Client: What stands out on this target, a DNA mimic protein DMP19 C-terminal domain-containing protein from Bacteroidales, is a phenylalanine near the N terminus, surrounded by side chains from all three helices of my 69-residue minibinder.

The target is: MMQWIKKLFGIRCSEQITEELIERLPADKLCRKYIDGELASDMESEVFDSIMCAVELHAEVINGGFNQYYYNSGGERAQKAEDTFVKLGADRIADVVKRANDQYAANRDELQSVWDGTKEGFAHGYKEKLFDAFDDEYYALMRNDRQLYTMIGTYIKQHPQEFLTGMTE

The starting binder is: PSEETLREAEKELERLGKEYREGVANRDVEKVNKVYEGLRAFKKKFPDVEVPIDWLINMAYYKTLELRQ

Modelled complex:
């Protein structure tokens, strides 16, 4: 099943994740290979899932702010993303995410009711400026994708045992 | 899950996988994004089918970001 699914989506694994690889690669490159699925690792692990929650949040916020993040994701993994930034040592980012999560939680029913698939429904949170301040804070702290990749790669280097797995079929 | 449910889920995964490969090959961000949405719908429709659905959802999403660059 697993190998069939990977082939069906064209997923390539080119390298086994090892202590040597973790030590050799620059942190940002290590992170990119890890999250792109190019390393033979346990992609069903809790640590992989946690990291992808943070990556998902980062990507949405950089593209369209927290409003887009909650609209596209439903907010189901928002707490795990917040916890992950704490785990990565990014306390200031985690604080911004926490306050945005609290704002979403406080407005969840209203937002979900107006998010009816229309452009007007999507724009509601932007028009009300519900997340603008958190977006601005996030952008000030996270200046580019490489900063995030370096942060995650550094975590991998500091905690290699969480990422070293025997891949089995 | 029943054999019928498993067959239905496998057929849907085949469809999503094909669309994903085509979207990536053509650098079609909107098609890949629709696969992302389809995988989220798959998770809701087939909660008992044993597949790495969260990983697939995240992979598809990350690919849309890569393609937008």
């Amino acid at each position: 099943m697993m190998q069939w699914i990977k082939k069906l989506f064209g997923i390539r694994c080119s390298e086994q994740i090892t202590e040597e690889l973790i030590e050799r690669l620059p942190a940002d490159k290590l992170c990119r290979k890890y999250i792109d699925g190019e390393l033979a690792s346990d992609m069903e692990s809790e640590v992989f899932d946690s990291i992808m929650c943070a990556v998902e949040l980062h990507a949405e916020v950089i593209n369209g702010g927290f409003n887009q993040y909650y609209y596209n994701s439903g907010g189901e993994r928002a707490q795990k993303a917040e916890d992950t930034f704490v785990k990565l040592g990014a306390d200031r980012i985690a604080d911004v995410v926490k306050r945005a999560n609290d704002q979403y939680a406080a407005n969840r029913d209203e937002l979900q009711s107006v998010w009816d698939g229309t452009k007007e429904g999507f724009a509601h949170g932007y028009k009300e400026k519900l997340f603008d301040a958190f977006d601005d804070e996030y952008y000030a702290l996270m200046r580019n994708d490489r900063q995030l990749y370096t942060m995650i790669g550094t975590y991998i280097k500091q905690h290699p045992q969480e990422f070293l797995t025997g891949m089995t079929e | 899950p029943s054999e019928e449910t498993l067959r239905e889920a496998e057929k849907e995964l085949e469809r999503l996988g094909k669309e994903y490969r085509e979207g990536v090959a053509n650098r079609d961000v909107e098609k890949v994004n629709k696969v992302y949405e389809g995988l989220r719908a798959f998770k809701k429709k087939f909660p008992d089918v044993e597949v790495p659905i969260d990983w697939l959802i995240n992979m598809a999403y990350y690919k849309t970001l890569e393609l937008r660059q």

Consultant: That is target Phe9. Every structure and outcome here is computed, from predicted complexes assessed at their interface, and none is measured.

Client: What does Asn58Tyr, in the binder's third helix, do?

Consultant: It comes out ahead in the prediction and becomes the incumbent, the design to beat. Asparagine touches target Met52 and hydrogen-bonds to Arg77. Tyrosine instead lies along target Glu56, Ala59 and Glu60, hydrogen-bonding to Glu60, which may seat it better on that helix.

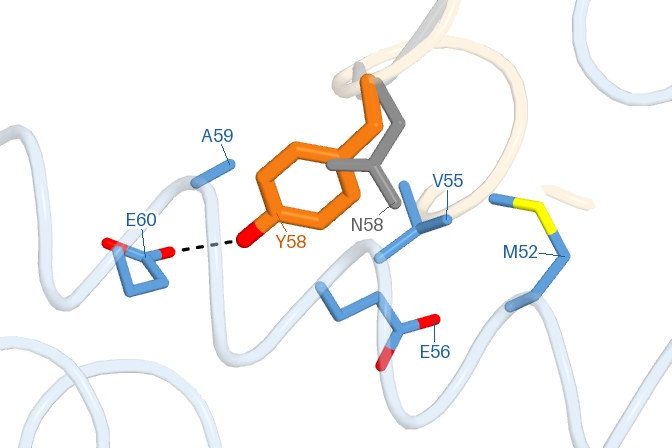
Asn58Tyr near target Glu56, Ala59 and Glu60, with the old side chain gray, the new one orange and target residues blue. Here and below, any dashes link polar atoms that lie close in one sampled model; the text counts only contacts that most of the models share.

Client: And Glu10Ala, in the first helix, together with Tyr58Gln?

Consultant: The pair is predicted to be deleterious. Alanine gives up the contact with target Trp4, while glutamine trades tyrosine's hydrogen bond to target Glu60 for one to Glu56 and leaves Ala59 for Met52. Either mutation could be responsible.

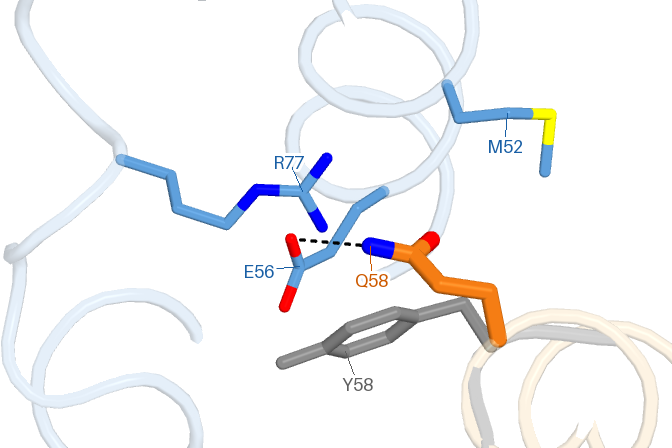
Tyr58Gln beside target Met52, Glu56 and Arg77.

Client: What about Lys63Arg in the third helix?

Consultant: It is predicted to be neutral, so lysine stays. Lysine only grazes target Arg32 and Glu38. Arginine brings its positive charge close to that of Arg32, with no evident net cost.

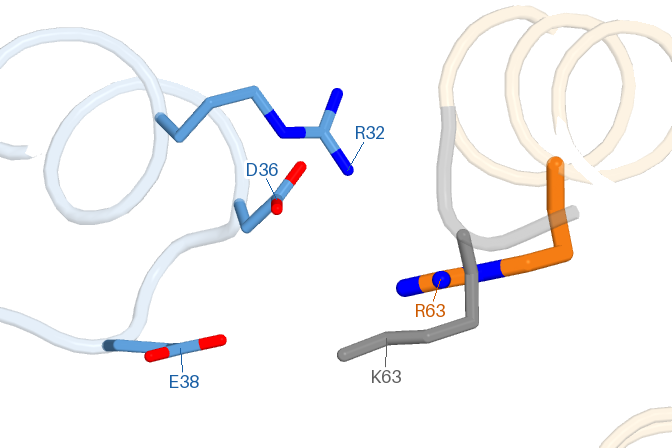
Lys63Arg near target Arg32, Asp36 and Glu38.

Client: How does Leu56Tyr, in the same helix, fare?

Consultant: This mutant comes out behind. Both side chains meet target Ile5 and Phe9, and tyrosine adds a hydrogen bond to the backbone of Lys6. However, other binder residues lose contacts with target Met2, Trp4 and Ile5, suggesting that the ring disturbs the surrounding fit.

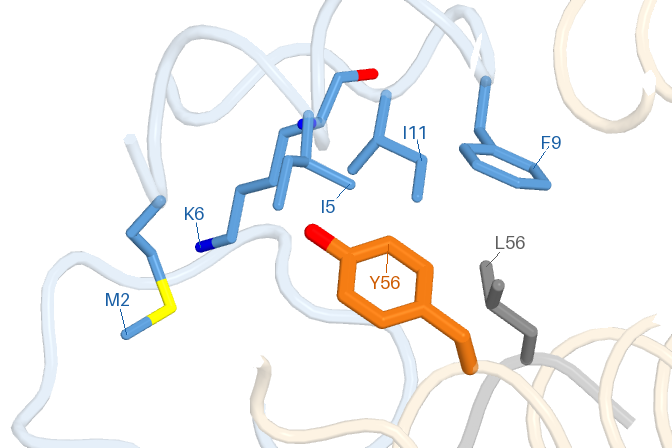
Leu56Tyr among target Ile5, Lys6 and Phe9.

Client: And Met59Lys, a turn further along?

Consultant: The prediction is deleterious. Methionine rests against target Phe9 and Ile11; lysine keeps Ile11 and forms a salt bridge with Asp36, but leaves Phe9. Binder Arg40 and Tyr58 also lose their polar links to target Glu60. A charge may be poorly suited to this largely hydrophobic spot.

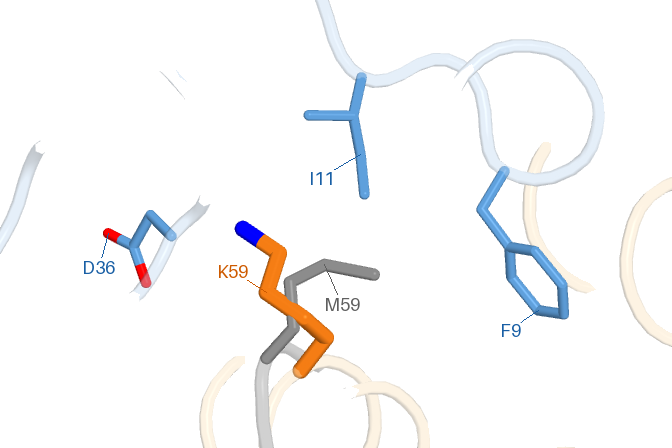
Met59Lys with target Phe9, Ile11 and Asp36.

Client: What happens with Arg40Glu in the second helix?

Consultant: It falls behind the incumbent. Arginine forms a salt bridge with target Glu60, whereas glutamate finds no lasting partner. Reversing the charge probably removes an attraction to this acidic surface.

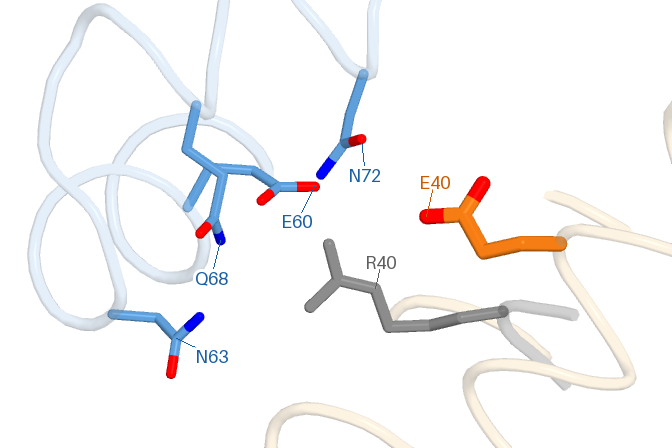
Arg40Glu near target Glu60 and Asn72.

Client: Suppose Glu10Tyr is combined with Leu56Phe?

Consultant: Together they are predicted to be deleterious. Tyrosine keeps target Trp4 and adds Met1; phenylalanine keeps target Ile5 and Phe9 and adds Met2 and Lys6. Yet binder Leu13 loses target Trp4, and binder Arg40 loses its salt bridge. A ring at position 56 may again be awkward, though this pair cannot isolate that.

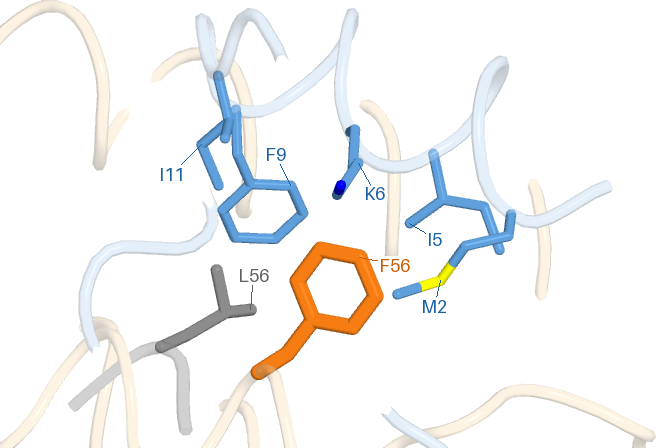
Leu56Phe among target Met2, Ile5, Lys6 and Phe9.

Client: What of Trp55Ile, early in the third helix?

Consultant: That comes out behind in the prediction. Tryptophan spreads across target residues including Ile11, Met43, Phe48 and Met52, and hydrogen-bonds to the backbone of Ile35. Isoleucine retains only Met43 and Phe48. It probably underfills the pocket, and its side chain cannot donate that bond.

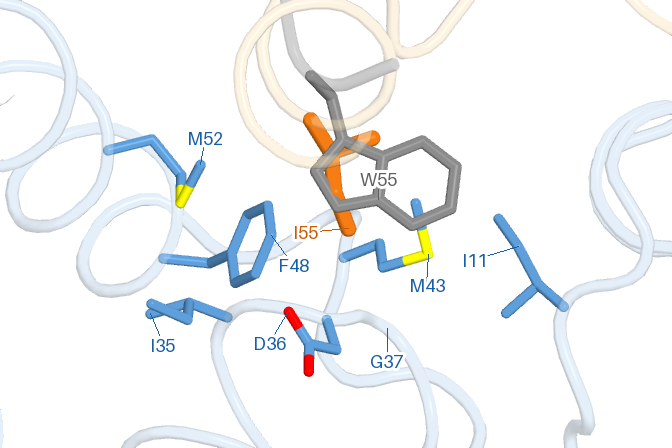
Trp55Ile with target Ile35, Met43, Phe48 and Met52.

Client: How about Tyr58Thr with Tyr62Leu, a turn apart on that helix?

Consultant: This mutant comes out far ahead, and both mutations are carried forward. Threonine sits against target Met52, Val55 and Glu56, giving up the Glu60 hydrogen bond. Leucine merely brushes target Val55, Ala59 and Tyr149, where tyrosine makes fuller contact. The contacts do not explain the gain; perhaps shedding the rings lets the helix settle, but neither mutation can take sole credit.

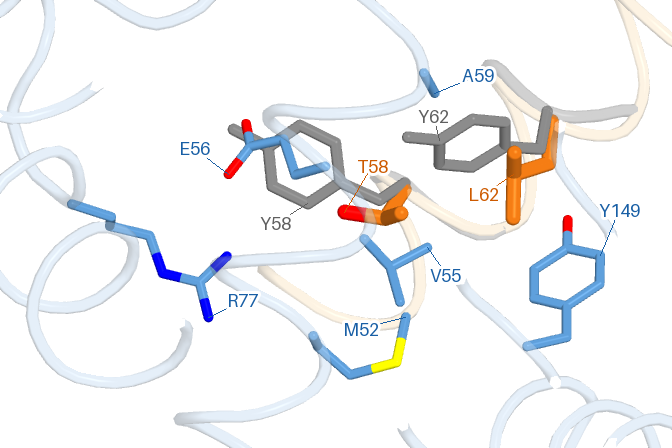
Tyr58Thr and Tyr62Leu facing target Met52, Val55, Glu56 and Tyr149.

Client: What does Met59Leu do on that background?

Consultant: It is predicted to be beneficial and joins the incumbent. Leucine keeps target Ile11 and exchanges Phe9 for Asp36. Lysine has those same neighbors, so the advantage plausibly lies in leucine's compact, uncharged shape, although the backgrounds differ.

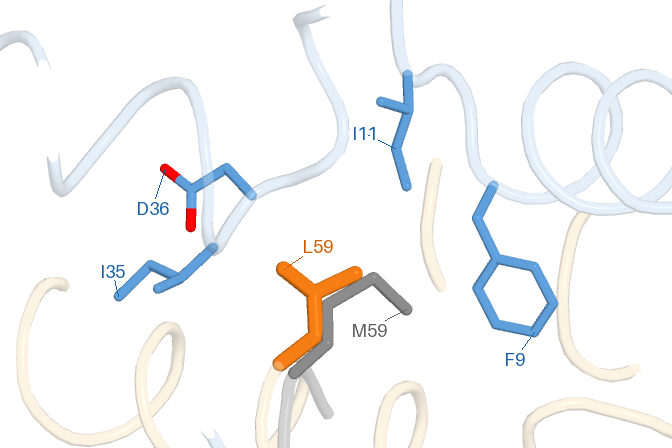
Met59Leu beside target Phe9, Ile11 and Asp36.

Client: And Tyr20Gln in the first helix, with Leu39Phe in the second?

Consultant: The prediction is strongly deleterious. Both positions touch target Phe9 before and after, while binder Leu59 loses target Ile11. That hardly accounts for so large a drop; the fit around Phe9 may depend on the shape of either side chain.

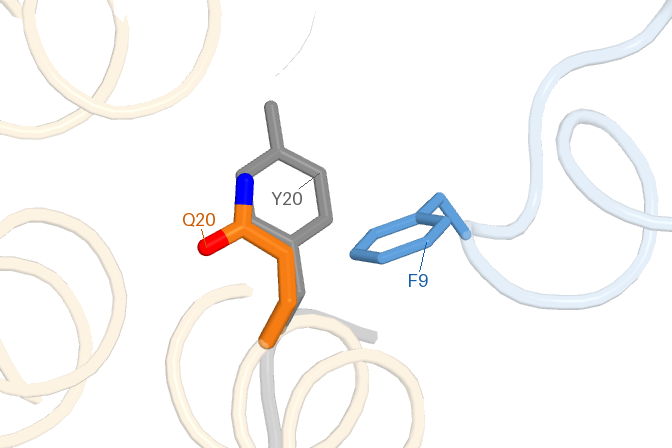
Tyr20Gln next to target Phe9.

Client: How does Leu62Phe compare?

Consultant: It lands far behind the incumbent. Either side chain contacts target Val55, but binder Thr58 loses target Glu56. Since this mutation stands alone, I infer that an aromatic ring fits poorly here.

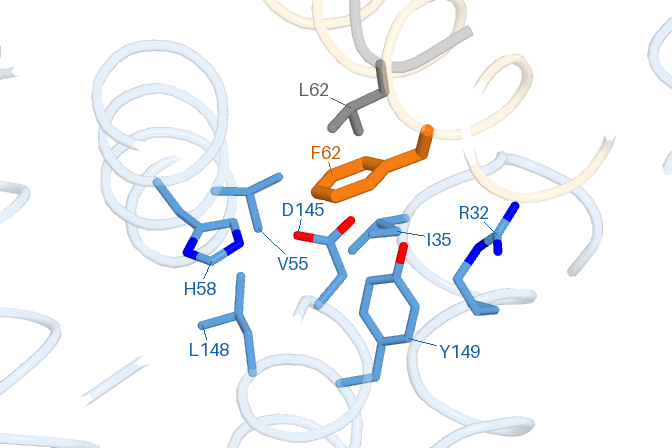
Leu62Phe near target Ile35, Val55 and Tyr149.

Client: What about Trp55Tyr?

Consultant: It comes out level, and tryptophan stays. Tyrosine loses target Ile11 but preserves Met43, Phe48, Met52 and the hydrogen bond to the Ile35 backbone. Set beside isoleucine, this suggests that the pocket suits an aromatic hydrogen-bond donor.

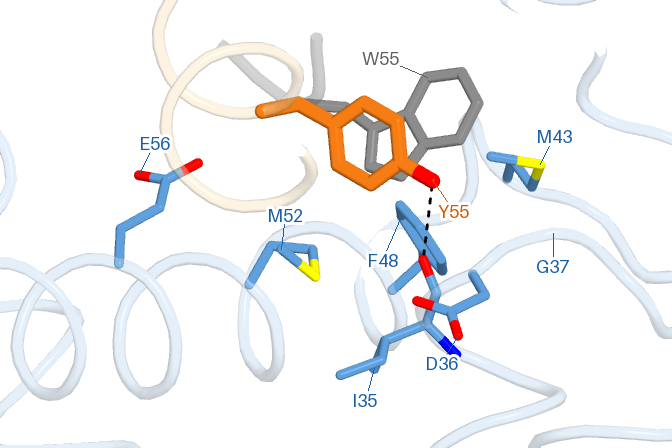
Trp55Tyr with target Ile35, Met43, Phe48 and Met52.

Client: And Leu62Arg?

Consultant: The prediction puts it ahead, making it the new incumbent. Where leucine touches target Val55, arginine lies against Ile35, forms a salt bridge with Asp36 and hydrogen-bonds to Tyr149. Its flexible chain seems to reach polar partners without the rigid bulk of a ring.

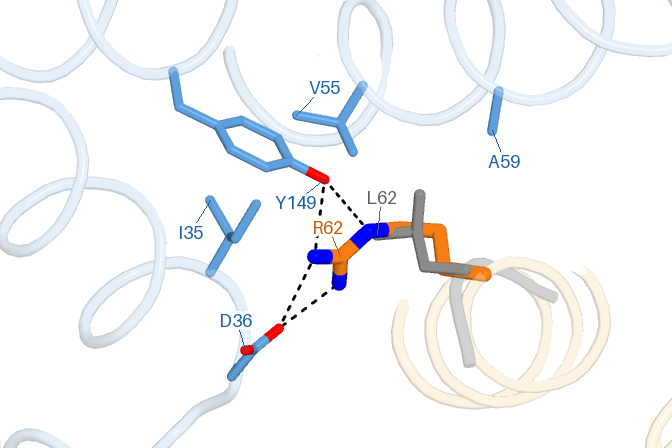
Leu62Arg among target Ile35, Asp36 and Tyr149.

Client: What does Glu10Leu change?

Consultant: It is predicted to be neutral, so glutamate remains. Leucine keeps target Trp4 and adds Met1, but binder Leu13 loses its own contact with Trp4, possibly canceling any gain.

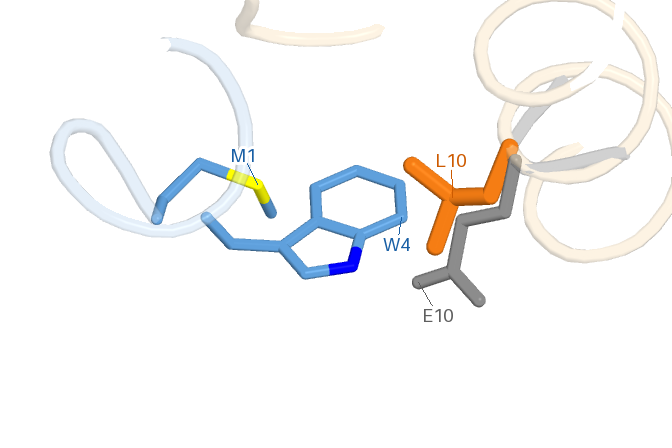
Glu10Leu beside target Met1 and Trp4.

Client: And Tyr61Lys in the third helix?

Consultant: That mutant ties with the incumbent and is not kept. Tyrosine covers target Ala59, Glu60 and Asn63, hydrogen-bonding to Asn63 and Gln68. Lysine keeps the Asn63 bond and replaces the Ala59 and Gln68 contacts with a salt bridge to Glu60, apparently an even trade.

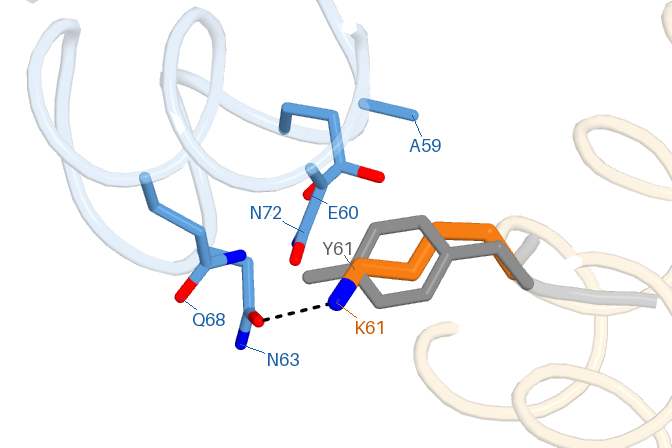
Tyr61Lys near target Glu60, Asn63 and Gln68.

Client: Which design ranks highest overall?

Consultant: The one carrying Asn58Thr, Met59Leu and Tyr62Arg relative to the start. It comes out far ahead of the starting binder, with a confidently predicted interface.

Its sequence is: PSEETLREAEKELERLGKEYREGVANRDVEKVNKVYEGLRAFKKKFPDVEVPIDWLITLAYRKTLELRQ

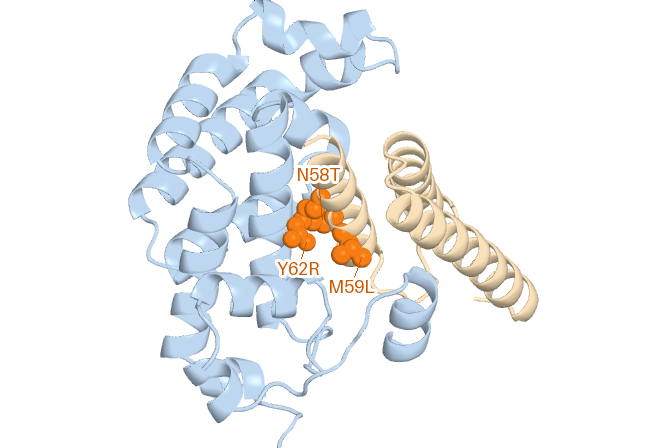
The whole final complex, with the target pale blue, the binder pale orange and the side chains that differ from the start as orange spheres.

Client: So what does this target want from a binder?

Consultant: The predictions favor a close hydrophobic fit around target Phe9, supplied by binder Tyr20, Leu39 and Leu56. The binder's third helix carries most of the rest: an aromatic hydrogen-bond donor at 55, leucine at 59, and arginine at 62 reaching target Asp36 and Tyr149. Small threonine serves at 58, though its separate contribution is unknown. Binder positions 10, 61 and 63 tolerate some change.

They disfavor rings at binder positions 56 and 62, isoleucine at 55, lysine at 59, glutamate in place of Arg40, and Tyr20Gln combined with Leu39Phe. An added hydrogen bond or salt bridge appears to help only when the side chain also suits its surroundings.